Designing a minibinder against a DUF1365 domain-containing protein

The target is a DUF1365 domain-containing protein from Hyphomicrobiales: MGYWPEHIIEGERLDLSHVEPFQLNCYVKNLDRTLCLDVVFSNHCFTEAFKEGEHAPALKIMDGSSPRAFDRRRYALSAHLPGLVRSLPGAAVWQTPTERNYMYFMALIDGSGRDYQMFFHLKKEKGSADLRLRVESAYSVERAGALIKSSTKVRFPVLCQKVFQNQLLRFHTKR

The starting binder is: MSRANRSPAARRRAAVERRRLERKLDRPWSRIEHYLAQWAALGEDGVFTPAERRRLRAIRREIAKYFGRSDRIDERIDEL

Structure prediction before any mutation:
């Protein structure tokens, strides 16, 4: 349980057990192989940029080079992240229009028509896992249409195959 | 030298440094998140004016810049 430093928010210890790192298996048909992914989360999953005069000092998180502000809405929604990440092997995701190794997944989780966007970076791993998946941020959006229309949809196992074989990196450098 | 020959203490120091570098991704992602929000606000129906197309190109350039900074941090992580 030692990935996150202890954070005290308004006098209470913040529970981050749901966003501790874990491993995910993904079967890739074209390789006839199950790839092992190390999953890790960014503190952006429960914080936003700290803004002096806007955020109460009691919400400040000093983790890394810049102050962050604990965001109660992001934190509450982050409870969905382990399940969403575990659903990826059977899902399609969107590749950002910049043709990078960064993807996002959209889930409708409250029935209101607002989407939960989970942004992640997938890279080849050296060591015990085959790949590393970092969830870079996650938050709800009111409108996603322009981003979706600008993005390419891809099946997650196909993305894993391409990253494992270094095809996505070559695609990025040609642009 | 090699990762396979590390002492337990060297592995712990590498793990600590990896977490420190992962935390440094905060700044480029803060900028990327900012520009993705601006992108989502443009032309929700997918029809862009010439001014909006120019703005989108500027946003794409900024996102690409900060992805590049993120990639350099990832390269340092890979060397641990």
């Amino acid at each position: 349980m030692g990935y996150w430093p202890e954070h005290i928010i308004e006098g209470e210890r913040l529970d981050l057990s749901h966003v501790e790192p874990f491993q995910l298996n993904c079967y890739v048909k074209n390789l006839d192989r199950t790839l092992c992914l190390d999953v890790v989360f960014s503190n952006h999953c429960f914080t936003e940029a700290f803004k002096e005069g806007e955020h109460a000092p009691a919400l400040k998180i000093m983790d890394g080079s810049s102050p962050r502000a604990f965001d109660r809405r992001r934190y509450a929604l982050s409870a969905h992240l382990p399940g969403l990440v575990r659903s990826l092997p059977g899902a399609a995701v969107w590749q950002t229009p910049t043709e990078r190794n960064y993807m996002y997944f959209m889930a409708l989780i409250d029935g209101s028509g607002r989407d939960y966007q989970m942004f992640f970076h997938l890279k080849k791993e050296k060591g015990s896992a085959d790949l590393r998946l970092r969830v870079e941020s996650a938050y709800s959006v009111e409108r996603a249409g322009a981003l979706i229309k600008s993005s390419t949809k891809v099946r997650f196992p196909v993305l894993c195959q391409k990253v494992f074989q270094n095809q996505l990196l070559r695609f990025h450098t040609k642009r | 030298m090699s990762r396979a020959n590390r002492s337990p203490a060297a592995r712990r120091r590498a793990a600590v440094e990896r977490r420190r570098l992962e935390r440094k991704l905060d700044r480029p992602w803060s900028r990327i998140e900012h520009y993705l929000a601006q992108w989502a606000a443009l032309g929700e129906d997918g029809v862009f004016t010439p001014a909006e197309r120019r703005r989108l190109r500027a946003i794409r350039r900024e996102i690409a810049k900060y992805f590049g900074r993120s990639d350099r941090i990832d390269e340092r992580i890979d060397e641990l």

All structures and outcomes here are computed predictions, and none has been tested in the laboratory.

What happens when the binder's aspartate 26 and aspartate 74 both change to asparagine?

Prediction: The pair ranks far better and becomes the incumbent, the design to beat. In the first helix, Asp26 made a backbone hydrogen bond with the target's His44; Asn26 hydrogen-bonds to His44 and Asp63 and rests against Ser66. In the second helix, Asn74 gives up a salt bridge to the target's Lys123 and hydrogen-bonds to Glu136. Both new amides partner acidic residues, so replacing negative charge with a hydrogen-bond donor probably helps, though neither swap is tested alone.

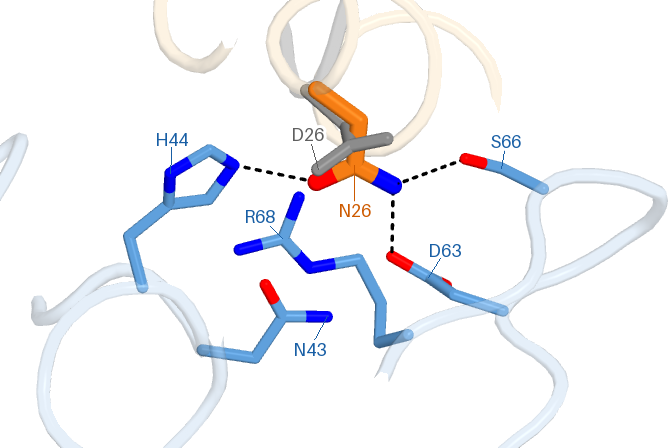
Aspartate 26 to asparagine near the target's His44, Asp63 and Ser66, with the old side chain gray, the new one orange and target residues blue. Throughout, dashed lines are the polar contacts of just the one model drawn; the text counts only contacts that most of the models share.

How does the binder fare with phenylalanine 67 to tyrosine, in the second helix?

Prediction: It ranks far worse, and no reliable bound arrangement emerges. Phe67 lies against the target's Thr96, Thr98 and Tyr102. Tyrosine adds only a hydroxyl, which may find neither room nor a partner at the tip of that rigid ring.

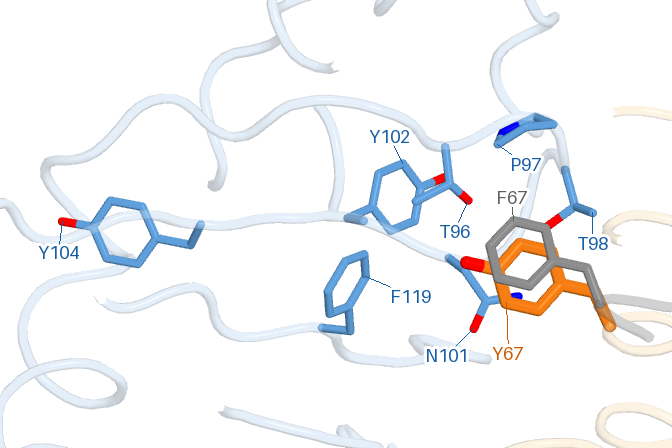
Phenylalanine 67 to tyrosine near the target's Thr96, Thr98 and Tyr102.

What follows from glutamate 22 to tryptophan with glutamate 33 to tyrosine?

Prediction: Binding is predicted to weaken greatly, and the binder's placement becomes uncertain. In the incumbent's first helix, Glu22 forms salt bridges with the target's Arg132 and Arg134, while Glu33 pairs with Arg74 and hydrogen-bonds to His44 and Ser137. Bulky neutral rings cannot supply those charges, a likely cause, though the loss cannot be assigned to either swap.

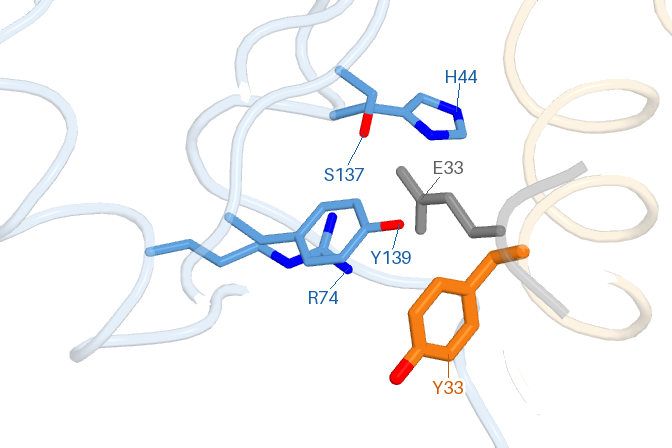
Glutamate 33 to tyrosine, laid onto the earlier design's pose, near the target's His44, Arg74, Ser137 and Tyr139.

What does arginine 18 to phenylalanine do in the binder's first helix?

Prediction: The modelled interaction gets much weaker. Arg18 sits near the target's similarly charged Arg132, whereas Phe18 leans on Tyr3. Removing a repulsion sounds helpful, but the binder's Glu22 also loses its salt bridge to Arg132. That may contribute, although the contacts do not fully explain so large a drop.

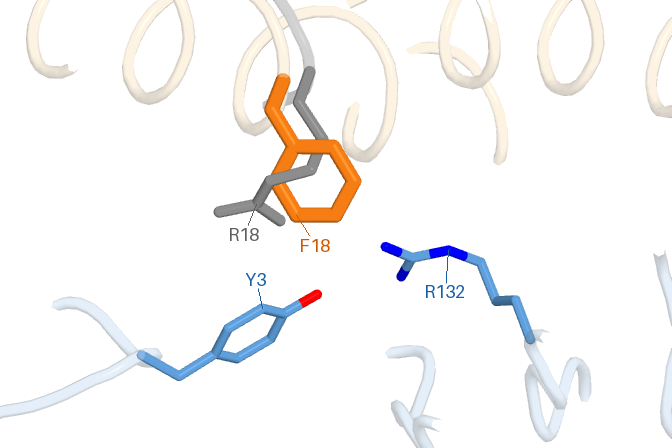
Arginine 18 to phenylalanine near the target's Tyr3 and Arg132.

And serine 30 to aspartate, farther along that helix?

Prediction: This swap ranks better and joins the incumbent. Ser30 hydrogen-bonded to the target's Arg68. Asp30 makes that a salt bridge, hydrogen-bonds to His44 and touches Ala49, while the binder's Asn26 and Glu33 give up their own hydrogen bonds to His44. A short acid seems well matched to the neighboring arginine and histidine.

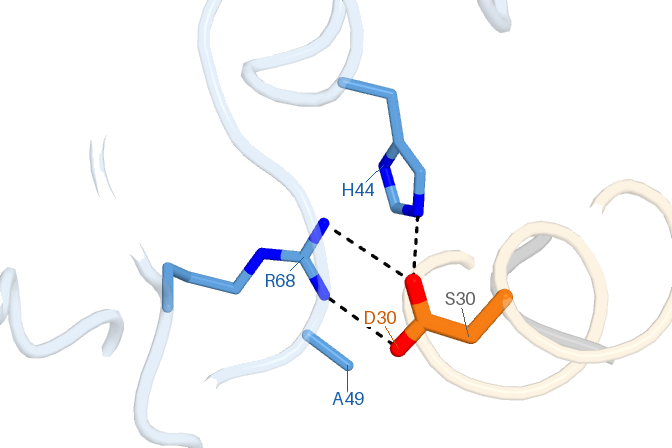
Serine 30 to aspartate near the target's His44, Ala49 and Arg68.

What about serine 70 to aspartate, in the second helix?

Prediction: The ranking is essentially unchanged, and the incumbent stays. Ser70 only grazes the target's Glu136, and Asp70 puts a like charge beside it. Elsewhere, the binder's Asn26 gains hydrogen bonds and its Glu22 loses the salt bridge to the target's Arg134, so gains and losses may cancel.

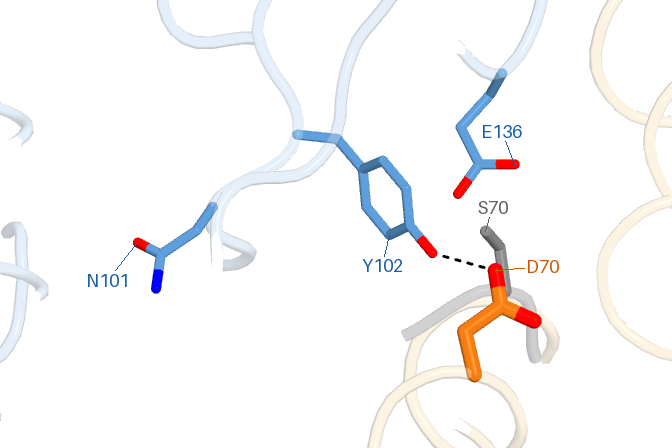
Serine 70 to aspartate near the target's Asn101, Tyr102 and Glu136.

How does the binder respond to arginine 23 to valine with phenylalanine 67 to lysine?

Prediction: The modelled interaction gets stronger, and both swaps are carried forward. Val23 rests against the target's Asp63, as Arg23 did, and the binder's Arg19 now forms a salt bridge there. Phe67 lay against the target's Thr96, Thr98 and Asn101; Lys67 runs along Asn101 and Met103 and hydrogen-bonds to the backbone of Tyr102. A flexible chain may place a polar tip where tyrosine's ring could not, but the gain belongs to the pair.

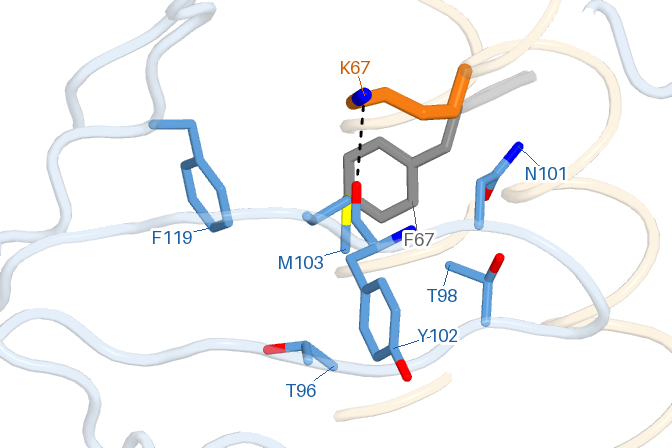
Phenylalanine 67 to lysine near the target's Thr96, Thr98, Asn101, Tyr102 and Met103.

What comes of tryptophan 39 to asparagine with aspartate 45 to glutamine?

Prediction: The design ranks about level with the incumbent, which remains. Trp39, in the first helix, covers the target's Thr96, Leu147 and Ser150, whereas Asn39 merely brushes Ala146 and Leu147. In the binder's loop, Gln45 loses the backbone hydrogen bond that Asp45 makes with the target's Lys149. Its neighbor Glu44 picks up contacts with the target's Gly145, Ala146 and Lys149, perhaps compensating.

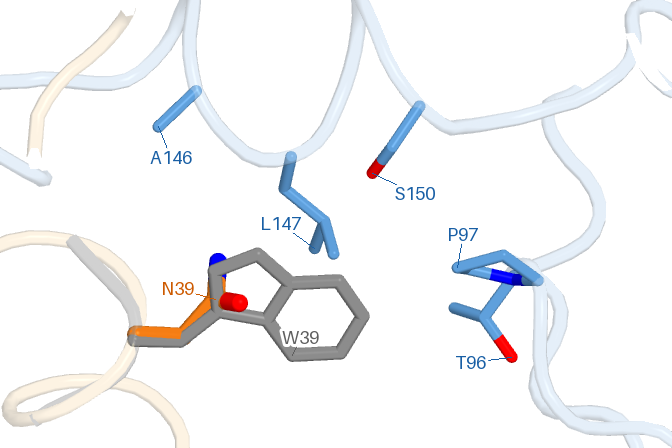
Tryptophan 39 to asparagine near the target's Thr96, Ala146, Leu147 and Ser150.

What is the effect of arginine 69 to tyrosine with aspartate 71 to glycine?

Prediction: These second-helix swaps are predicted to weaken binding. Position 69 makes no lasting target contact either way, and position 71 goes from skimming the target's His121 to skimming Tyr102. However, the binder's Ala64 and Lys67 lose their hydrogen bonds to the target's Asn101 and Tyr102. Glycine may loosen the helix, though it is not tested separately.

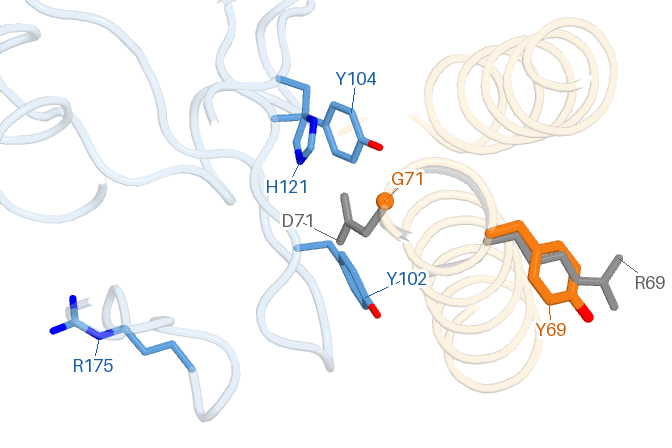
Aspartate 71 to glycine and arginine 69 to tyrosine, with the target's Tyr102, Tyr104, His121 and Arg175.

How do isoleucine 32 to tyrosine and isoleucine 77 to leucine play out, one in each helix?

Prediction: Together they rank worse. Ile32 lightly touches the target's Met103, and Tyr32 has similarly slight contact with Thr96 and Phe119. Ile77 sits against the target's Arg132, while Leu77 scarcely reaches Lys123. The binder shifts, and its Glu22 and Leu25 lose their holds on the target's Tyr3 and Arg134, respectively, suggesting that the new shapes disturb its seating.

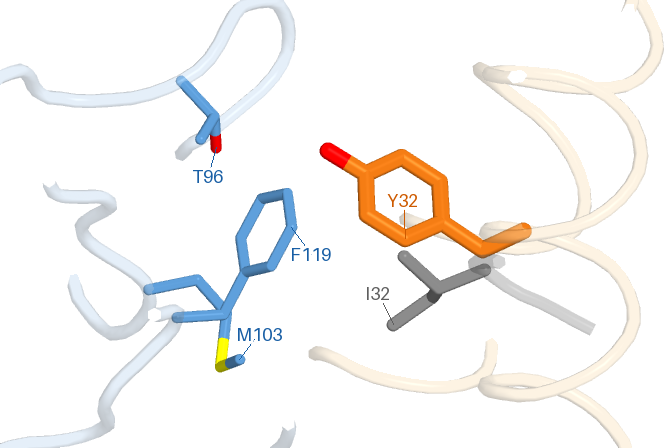
Isoleucine 32 to tyrosine near the target's Thr96, Met103 and Phe119.

What about arginine 69 to leucine with glutamate 75 to methionine?

Prediction: The modelled interaction holds about steady, and neither swap is kept. These second-helix positions have no persistent target contact before or after, so the hydrophobic side chains apparently find nothing to grip.

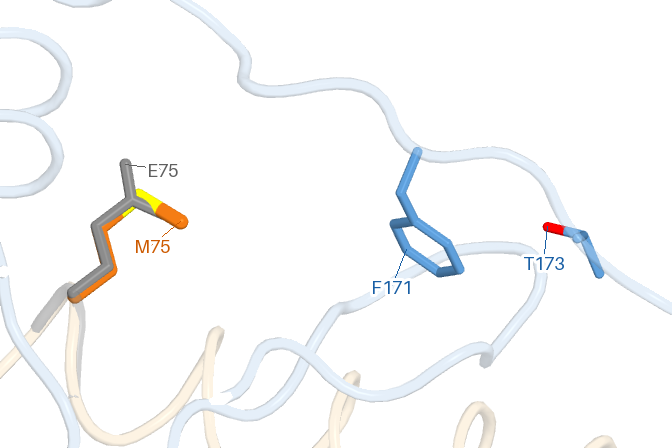
Glutamate 75 to methionine, with the target's Phe171 and Thr173.

What happens with aspartate 30 to tryptophan and tryptophan 39 to lysine?

Prediction: The pair ranks far worse, with no dependable placement on the target. Trp30 cannot reproduce the aspartate's salt bridge to the target's Arg68, and Lys39 brings a charge to the spot by the target's Leu147. Since Trp39 was replaced earlier at little cost, position 30 is a reasonable suspect, but lysine could do harm of its own.

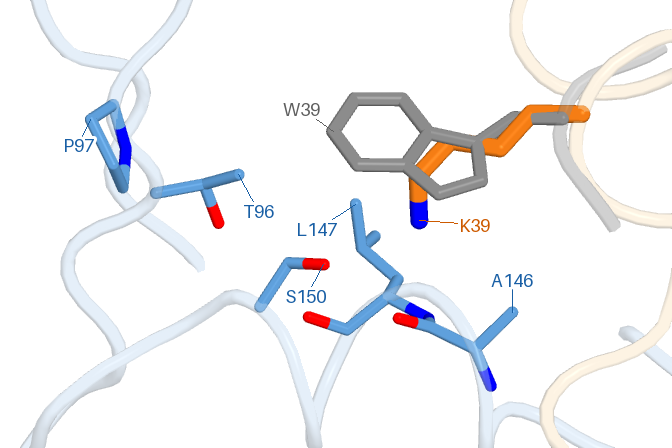
Tryptophan 39 to lysine, laid onto the earlier design's pose, near the target's Thr96, Leu147 and Ser150.

How does the binder fare with glutamate 33 to glutamine and tryptophan 39 to phenylalanine?

Prediction: Predicted binding weakens sharply. Gln33 stays against the target's Tyr139 but loses the salt bridge to Arg74 and the hydrogen bond to Ser137. Phe39 meets the target's Ala146 and Leu147, leaving Thr96 and Ser150. Both rounds that remove Glu33 fare badly, hinting that its charge matters, although each includes another swap.

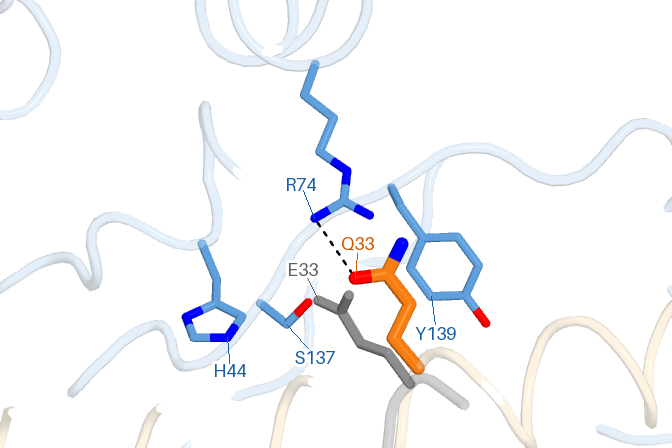
Glutamate 33 to glutamine near the target's His44, Arg74, Ser137 and Tyr139.

What does serine 70 to proline do?

Prediction: It ranks far worse. Ser70 grazes the target's Glu136, and Pro70 grazes His121, but the binder's Ile63, Ala64 and Lys67 lose contacts with the target's Met103 and Asn101. Because aspartate is tolerated here, the likely cause is that proline, lacking a backbone amide hydrogen, distorts the second helix.

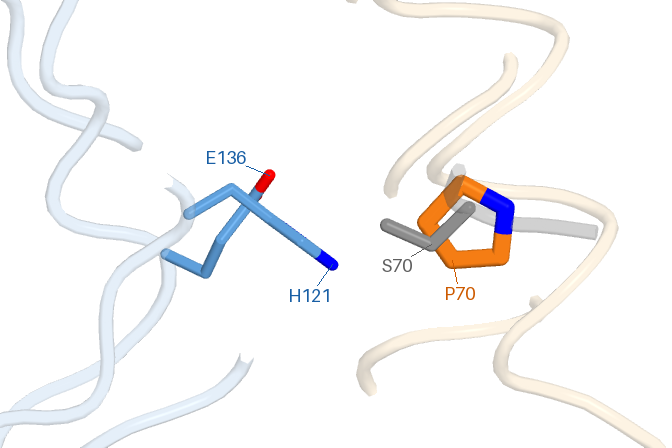
Serine 70 to proline near the target's His121 and Glu136.

And arginine 19 to aspartate, in the first helix?

Prediction: The ranking barely moves, so the incumbent stands. Arg19 forms a salt bridge with the target's Asp63, whereas Asp19 keeps no regular target contact. That bridge appears dispensable.

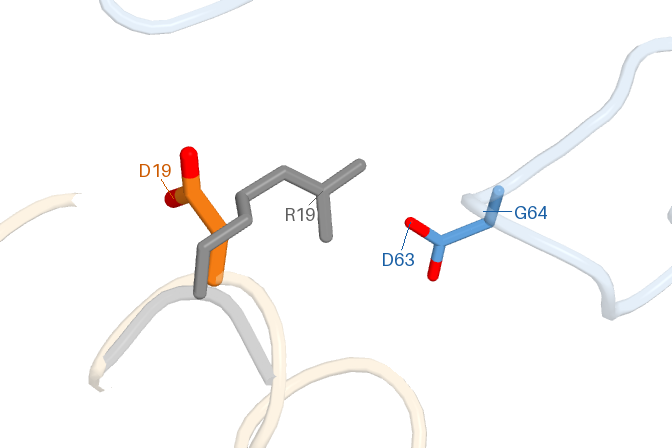
Arginine 19 to aspartate near the target's Asp63 and Gly64.

The best design overall ranks far better than the start and has a confidently predicted interface. It carries arginine 23 to valine, aspartate 26 to asparagine, serine 30 to aspartate, phenylalanine 67 to lysine and aspartate 74 to asparagine.

Its sequence is: MSRANRSPAARRRAAVERRRLEVKLNRPWDRIEHYLAQWAALGEDGVFTPAERRRLRAIRREIAKYKGRSDRINERIDEL

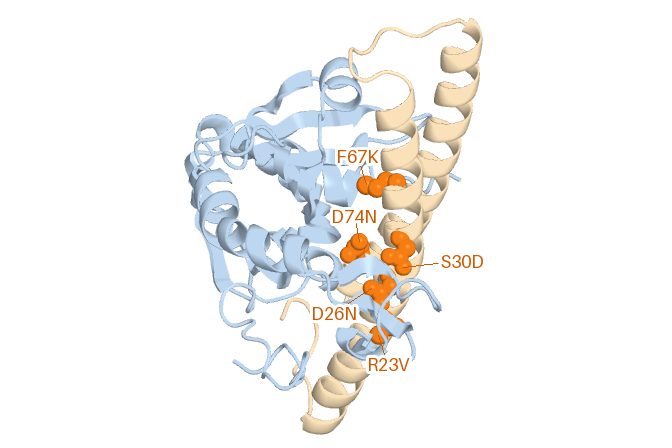
The whole final complex, with the target pale blue, the binder pale orange and side chains that differ from the start as orange spheres.

What does this target want from a binder?

The predictions favor acids at binder positions 22, 30 and 33, facing the target's Arg134, Arg68 and Arg74, with the clearest evidence at 30. They favor neutral amides at 26 and 74, beside the target's Asp63 and Glu136. Lysine at 67, reaching the backbone of the target's Tyr102, does well together with valine at 23. The binder's Trp29 and Leu36 supply packing around the target's Phe119, though neither is varied, while Arg19 and Trp39 appear less essential than their contacts suggest.

The predictions disfavor phenylalanine at binder position 18, tyrosine at 67 and proline at 70. On the weaker evidence of paired swaps, they also disfavor removing the interface acids, putting glycine at 71 and reshaping Ile32 and Ile77.